The starting design is a 124-residue nanobody set against a peptidoglycan-binding membrane protein from Actinomycetes, or possibly one domain of it. All structures and binding outcomes here are computed, and none is measured.

Target sequence: MLRRGSEGAEVVELELRLTQVGLYSRKAAGHYDEGVEDAVAAYQWQRGVQVAEHGVYDLVTRERLESETSQP

Starting binder: EVQLVESGGGVVQPGGSLRLSCAASGFTISDYALYWYRQAAGIERELIASIFNPEVTYYVDSVKGRFTISRDNSENTMYLQMNSLRAEDTGLYYCAAAHKRRATLNDIDAIDYWGQGTLVTVSS

Predicted structure:
Amino acid sequence: MLRRGSEGAEVVELELRLTQVGLYSRKAAGHYDEGVEDAVAAYQWQRGVQVAEHGVYDLVTRERLESETSQP
Amino acid sequence: EVQLVESGGGVVQPGGSLRLSCAASGFTISDYALYWYRQAAGIERELIASIFNPEVTYYVDSVKGRFTISRDNSENTMYLQMNSLRAEDTGLYYCAAAHKRRATLNDIDAIDYWGQGTLVTVSS
Repeated sequence: MLRRGSEGAEVVELELRLTQVGLYSRKAAGHYDEGVEDAVAAYQWQRGVQVAEHGVYDLVTRERLESETSQP
Repeated sequence: EVQLVESGGGVVQPGGSLRLSCAASGFTISDYALYWYRQAAGIERELIASIFNPEVTYYVDSVKGRFTISRDNSENTMYLQMNSLRAEDTGLYYCAAAHKRRATLNDIDAIDYWGQGTLVTVSS
């Protein structure tokens, strides 16, 4: 689970996968900031993913995003 | 006090264009997903376009390529550019907002605020 304030390689991977689906265009810096949070929330909105906390990269959101993207 | 106020509706001939505006007050639209719904006489309101942020939008098939939704967070306003209008586009156009923490693409029950509607009539 990743959220606002998370950092590291898993955040870089998330940023790159969000880029693949057209929802993120900034450099993948590995910081889960407001821009990453907004992009995750946009993904959940667009795909109709039912989540407990919008903008949080939970297991359901991760499984959905990984199913549509290639490991970067 | 929260308000959404639509404007820009009117009478136009088929093939014409209109630009609708939805001005928000009492809240900052940057935290909200925004929607345009349309209601023709005797029919339930239907979603026609929505926007989560400037780059993430949705359109129903019947308006794709003809309508463009946009938002200007600095003016606290959403827009709908309607081109190539047809008779079936006639109806009341409502703007709506749902907080991004609860918003979904197509759940009308998640809407927090509704405007009063602006009438668009497409007739020859």

All three binder CDR loops meet a helical residue of the target, Trp45. The binder's Ala33, Ser50, Phe52, Val56 and Leu105 rest against it, while Tyr35 and the backbone of Thr104 form hydrogen bonds to it. The backbone of binder Arg101 bonds to His54 in a target loop.

Each candidate makes one or more replacements in the best binder so far, called the parent.

Probably, Val56Thr leaves the binder holding the target about as tightly. In CDR2, valine touches target Leu23, Ala42 and Trp45, whereas the similarly sized but polar threonine touches Trp45 and Gln46. Binder Ala33 also leaves Trp45. The exchange appears even, and the parent stays.

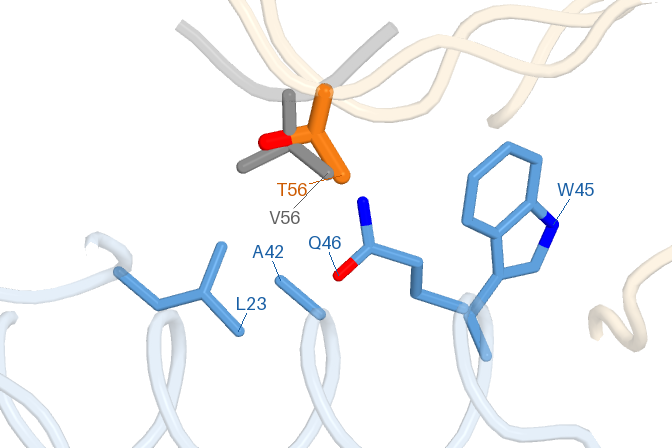
Val56Thr, old side chain gray and new orange, with target Leu23, Ala42, Trp45 and Gln46 in blue. Only one of the repeated predictions is pictured each time, with dashes for its possible hydrogen bonds; the text goes by what most predictions agree on, which may be fewer bonds.

With Phe52Leu in place, the binder is predicted to underperform the parent. The CDR2 ring lies against target Ala41, Ala42 and Trp45. The leucine variant cannot be placed reliably, so the need for a broad aromatic face is only an inference.

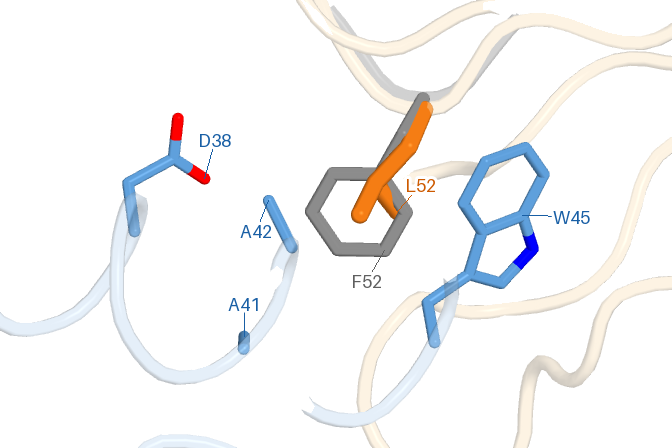
Phe52Leu laid onto the parent's pose, with target Asp38, Ala41, Ala42 and Trp45.

Were the binder to take on Leu105Val, the expected result would be improved binding. In CDR3, leucine leans only on target Trp45. Valine touches both Trp45 and Gln46 and adds a backbone-to-backbone hydrogen bond with Trp45, while binder Thr104 reaches target Gly48. The loop seems better seated, and this candidate becomes the parent.

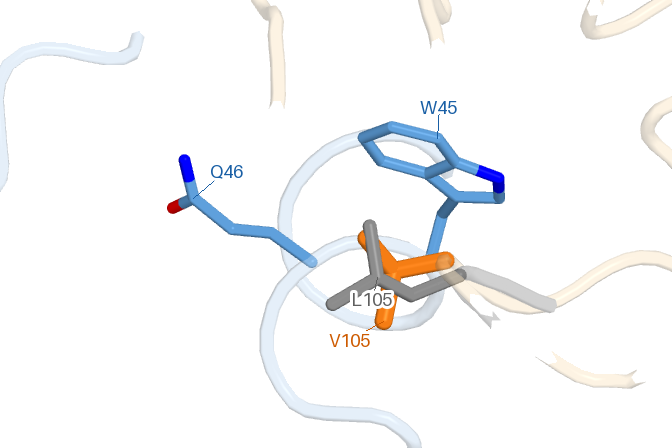
Leu105Val beside target Trp45 and Gln46.

Following Val56Pro and Val105Asp, the target is predicted to be bound far worse. Both valines touch target Trp45 and Gln46, and the variant has no trustworthy pose. Proline may distort CDR2, or aspartate may bury a charge, but their effects cannot be separated.

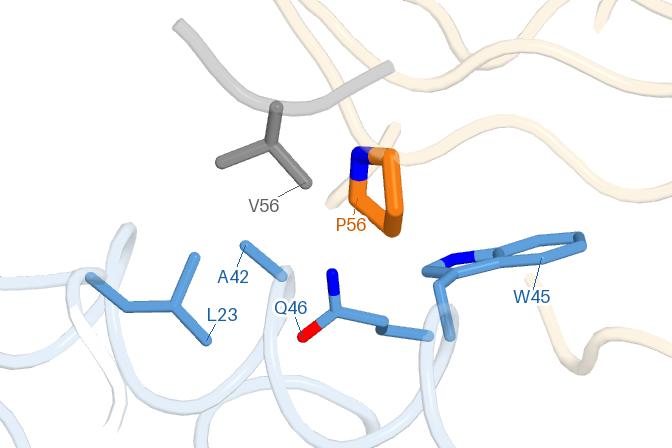
Val56Pro with target Leu23, Ala42, Trp45 and Gln46.

Assessed with Val56Ala and Tyr58Asn, the modelled binder outperforms the parent. Alanine keeps only target Trp45, giving up Leu23, Ala42 and Gln46, and position 58 grazes Trp45 before and after. Binder Glu55 gains target Leu23, while Thr104 loses target Gly48. Smaller side chains may let CDR2 settle differently. Both replacements carry forward, with neither credited alone.

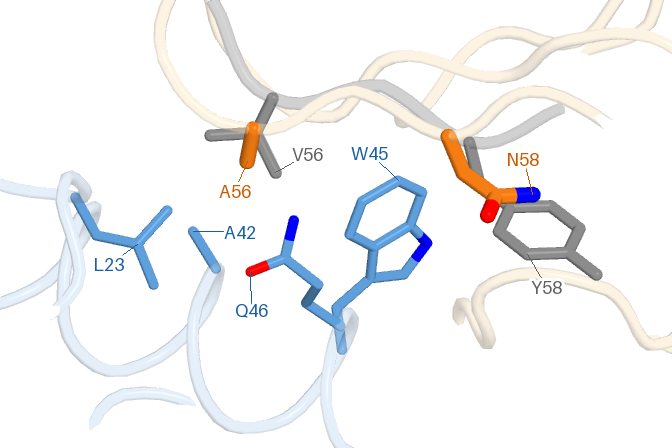
Val56Ala and Tyr58Asn with target Leu23, Ala42, Trp45 and Gln46.

The Asn53Ser form is predicted to grip the target less tightly. This CDR2 asparagine hydrogen-bonds to target Asp38, whereas serine merely brushes target Ala42. The salt bridge from binder Lys100 to Asp38 also disappears, suggesting that serine is too short to sustain this polar cluster.

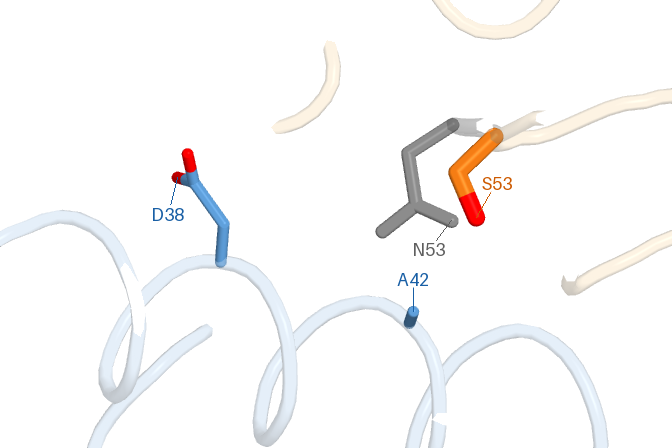
Asn53Ser near target Asp38 and Ala42.

Ala56Thr probably weakens binding in the model. Threonine adds target Leu23 and Ala42 to alanine's Trp45 contact, and CDR3 gains some packing. However, binder Asn53 loses its bond to target Asp38, Glu55 leaves target Leu23, and the Thr57 backbone releases target Gln46. Extra bulk here may displace more useful neighbours.

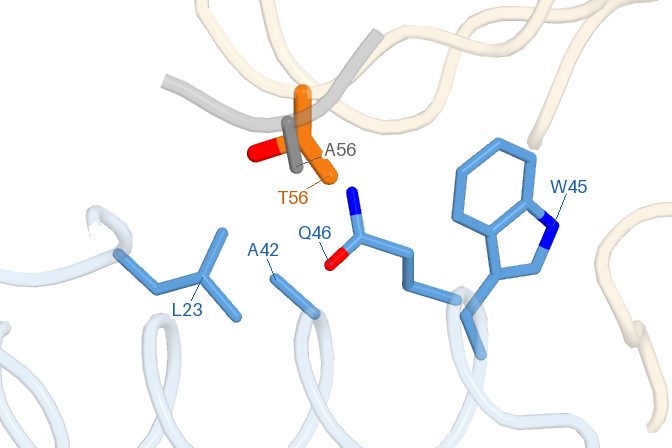
Ala56Thr with target Leu23, Ala42, Trp45 and Gln46.

With Arg101Leu and Thr104Val in place, the binder is expected to fall behind the parent. Position 101 trades its backbone hydrogen bond to target His54 for a glancing contact. Position 104 keeps its backbone bond to target Trp45, and Val105 regains contact with target Gln46. The lost bond is a plausible cause, though neither replacement is isolated.

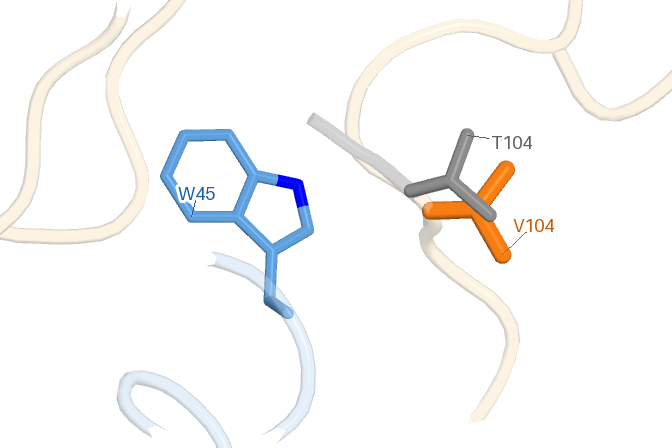
Thr104Val beside target Trp45.

Were the binder to adopt Glu55Arg, predicted binding would improve. Both side chains lie against target Leu23, but glutamate hydrogen-bonds to target Ser25 and arginine to the backbone of target Gly22. Arginine can donate to a backbone carbonyl, which may suit this loop better than an acid does. This is the new parent.

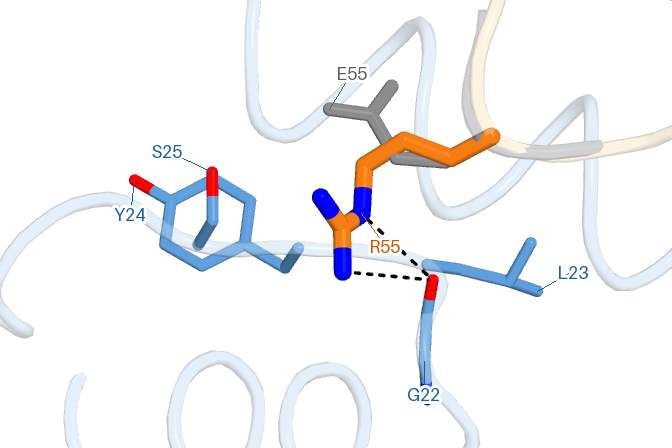
Glu55Arg with target Gly22, Leu23, Tyr24 and Ser25.

Following Thr104His, the target is expected to be bound about as well as before. Both residues bond to target Trp45 through their backbone, which plausibly makes the side chain less important. The parent keeps threonine.

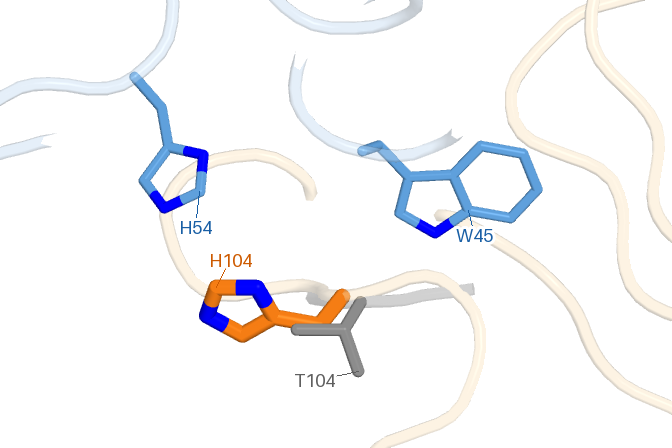
Thr104His near target Trp45 and His54.

Assessed with Arg55Glu, Thr104Pro and Val105Gln, the modelled binder underperforms the parent. Position 55 switches its hydrogen bond from target Gly22 back to Ser25, and proline preserves the backbone bond to target Trp45. Glutamine exchanges valine's Trp45 packing for a bond to the target's Gln46 backbone, while binder Asn58 settles against Trp45. Undoing the earlier gain at 55 probably contributes, but the others may too.

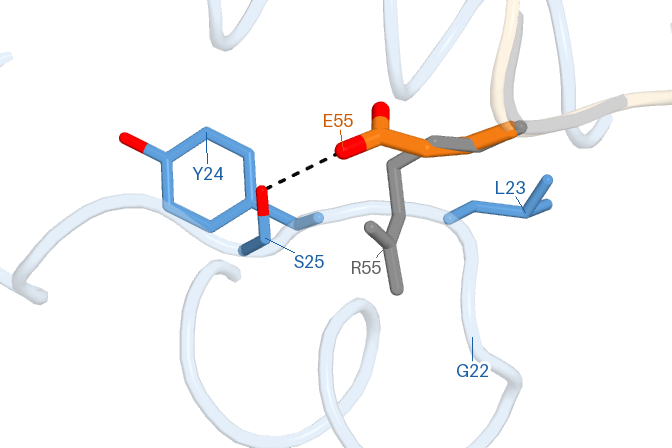
Arg55Glu with target Gly22, Leu23, Tyr24 and Ser25.

The Phe52Trp form is predicted to grip far less tightly. Phenylalanine fits against target Ala41, Ala42 and Trp45, but tryptophan yields no dependable pose. Since leucine also loses ground, the site seems to select for size and shape, beyond aromatic or nonpolar character.

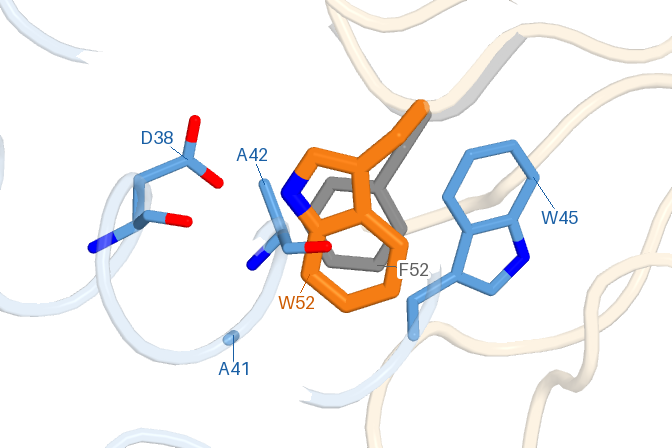
Phe52Trp laid onto the parent's pose, with target Asp38, Ala41, Ala42 and Trp45.

Ile108Glu probably leaves computed binding about where it is. Neither residue at this CDR3 position makes lasting contact with the target, which may be why a new charge matters so little. The parent is unchanged.

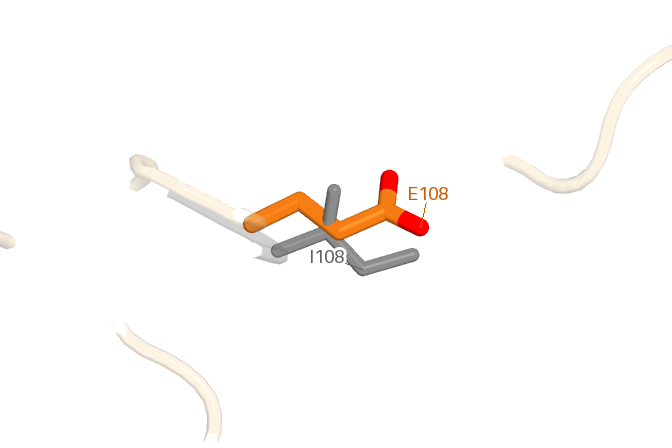
Ile108Glu, with no target residue close enough to draw.

With Arg55Leu, Arg102Lys and Thr104His in place, the binder is predicted to outperform the parent. Leucine gives up the bond to target Gly22 but lies against both Leu23 and Tyr24. Position 102 still skims target His54, position 104 keeps its backbone bond, and Val105 picks up target Gln46. Nonpolar packing at 55 is an attractive explanation, since Thr104His alone changes little, but it is not isolated here. All three carry forward.

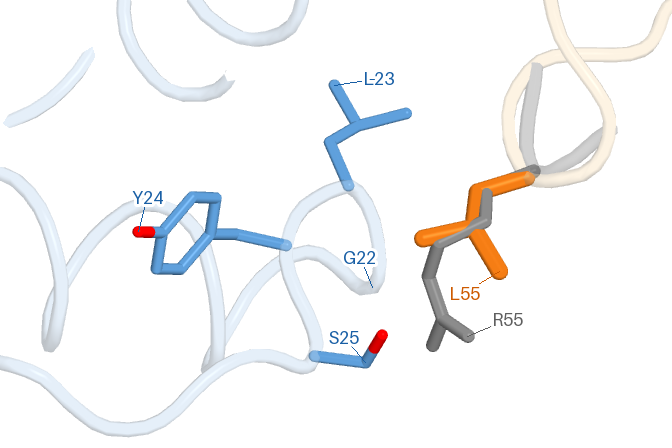
Arg55Leu with target Gly22, Leu23, Tyr24 and Ser25.

Were the binder to take on Leu55Glu, the result would be a large predicted loss of binding. Packing against target Leu23 and Tyr24 gives way to a hydrogen bond with target Ser25. This single replacement suggests that an acid's polar bond is a poor substitute for covering that nonpolar patch.

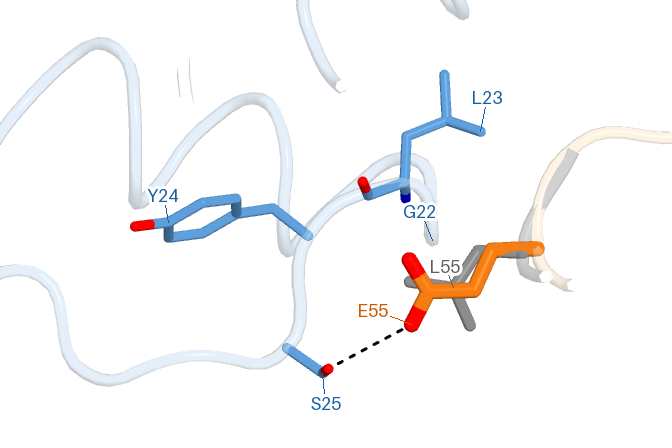
Leu55Glu with target Gly22, Leu23, Tyr24 and Ser25.

Following Phe52Leu, now in the current parent, the target is predicted to be bound far worse. Leucine keeps target Trp45 and meets His54 but abandons Ala41 and Ala42. Binder Tyr35 trades its Trp45 hydrogen bond for packing, Asn53 loses target Asp38, and Leu55 loses target Leu23. New bonds from Ser50 to target Trp45 and from the Leu55 backbone to target Gln46 do not compensate. Phenylalanine apparently keeps the surrounding interface aligned.

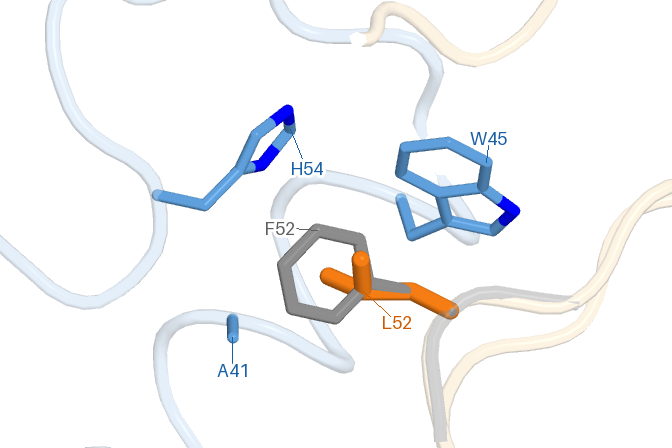
Phe52Leu, with the old binder laid onto the new pose, beside target Ala41, Trp45 and His54.

Assessed with Val105Arg, the modelled binder performs like the parent. Arginine still rests on target Trp45, but a hydrogen bond to the Gln46 backbone replaces valine's Gln46 packing and backbone bond with Trp45. Binder Ala33 also loses Trp45. The changes seem to balance, and valine stays.

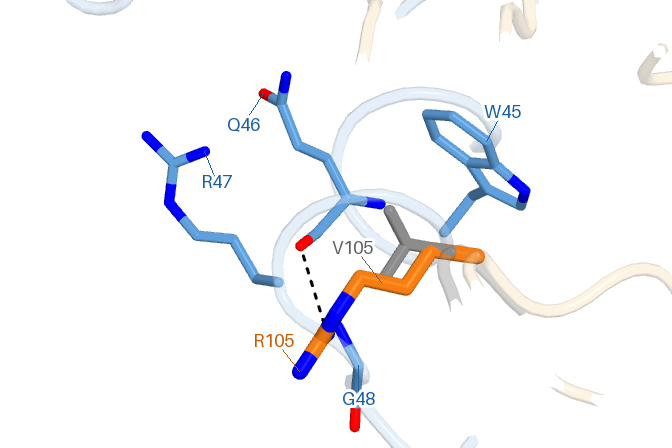
Val105Arg with target Trp45, Gln46, Arg47 and Gly48.

The best design overall carries Glu55Leu, Val56Ala, Tyr58Asn, Arg102Lys, Thr104His and Leu105Val. It is predicted to bind far better than the start, with a confidently modelled interface.

Final binder: EVQLVESGGGVVQPGGSLRLSCAASGFTISDYALYWYRQAAGIERELIASIFNPLATNYVDSVKGRFTISRDNSENTMYLQMNSLRAEDTGLYYCAAAHKRKAHVNDIDAIDYWGQGTLVTVSS

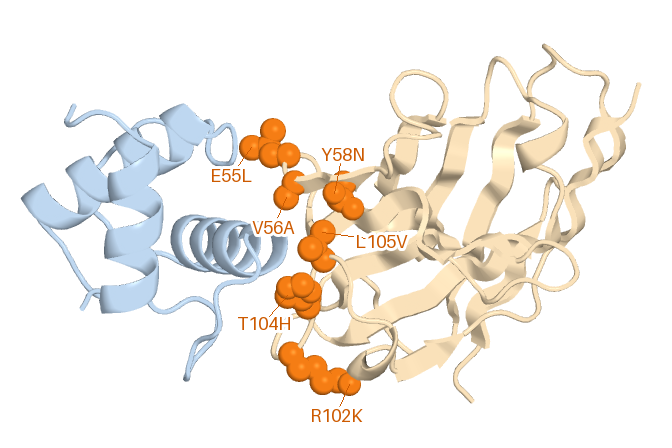
The final complex, target pale blue and binder pale orange, with side chains that differ from the start as orange spheres.

The predictions favor a binder that surrounds target Trp45, using Ala33, Ser50, Phe52, Ala56 and Val105 for packing and Tyr35 for a hydrogen bond. In CDR2 they favor phenylalanine at 52, nonpolar leucine at 55 against target Leu23 and Tyr24, and small alanine at 56. Asparagine at 53 joins Lys100 in holding target Asp38.

Binder positions 57, 101 and 104 contribute backbone bonds, and 104 accepts threonine or histidine. At 105, valine and arginine, each able to engage both target Trp45 and Gln46, do about equally well. The predictions argue against leucine or tryptophan at 52, serine at 53, glutamate at 55 and threonine in place of alanine at 56. Proline at 56 and aspartate at 105 are suspect too, though only as a pair.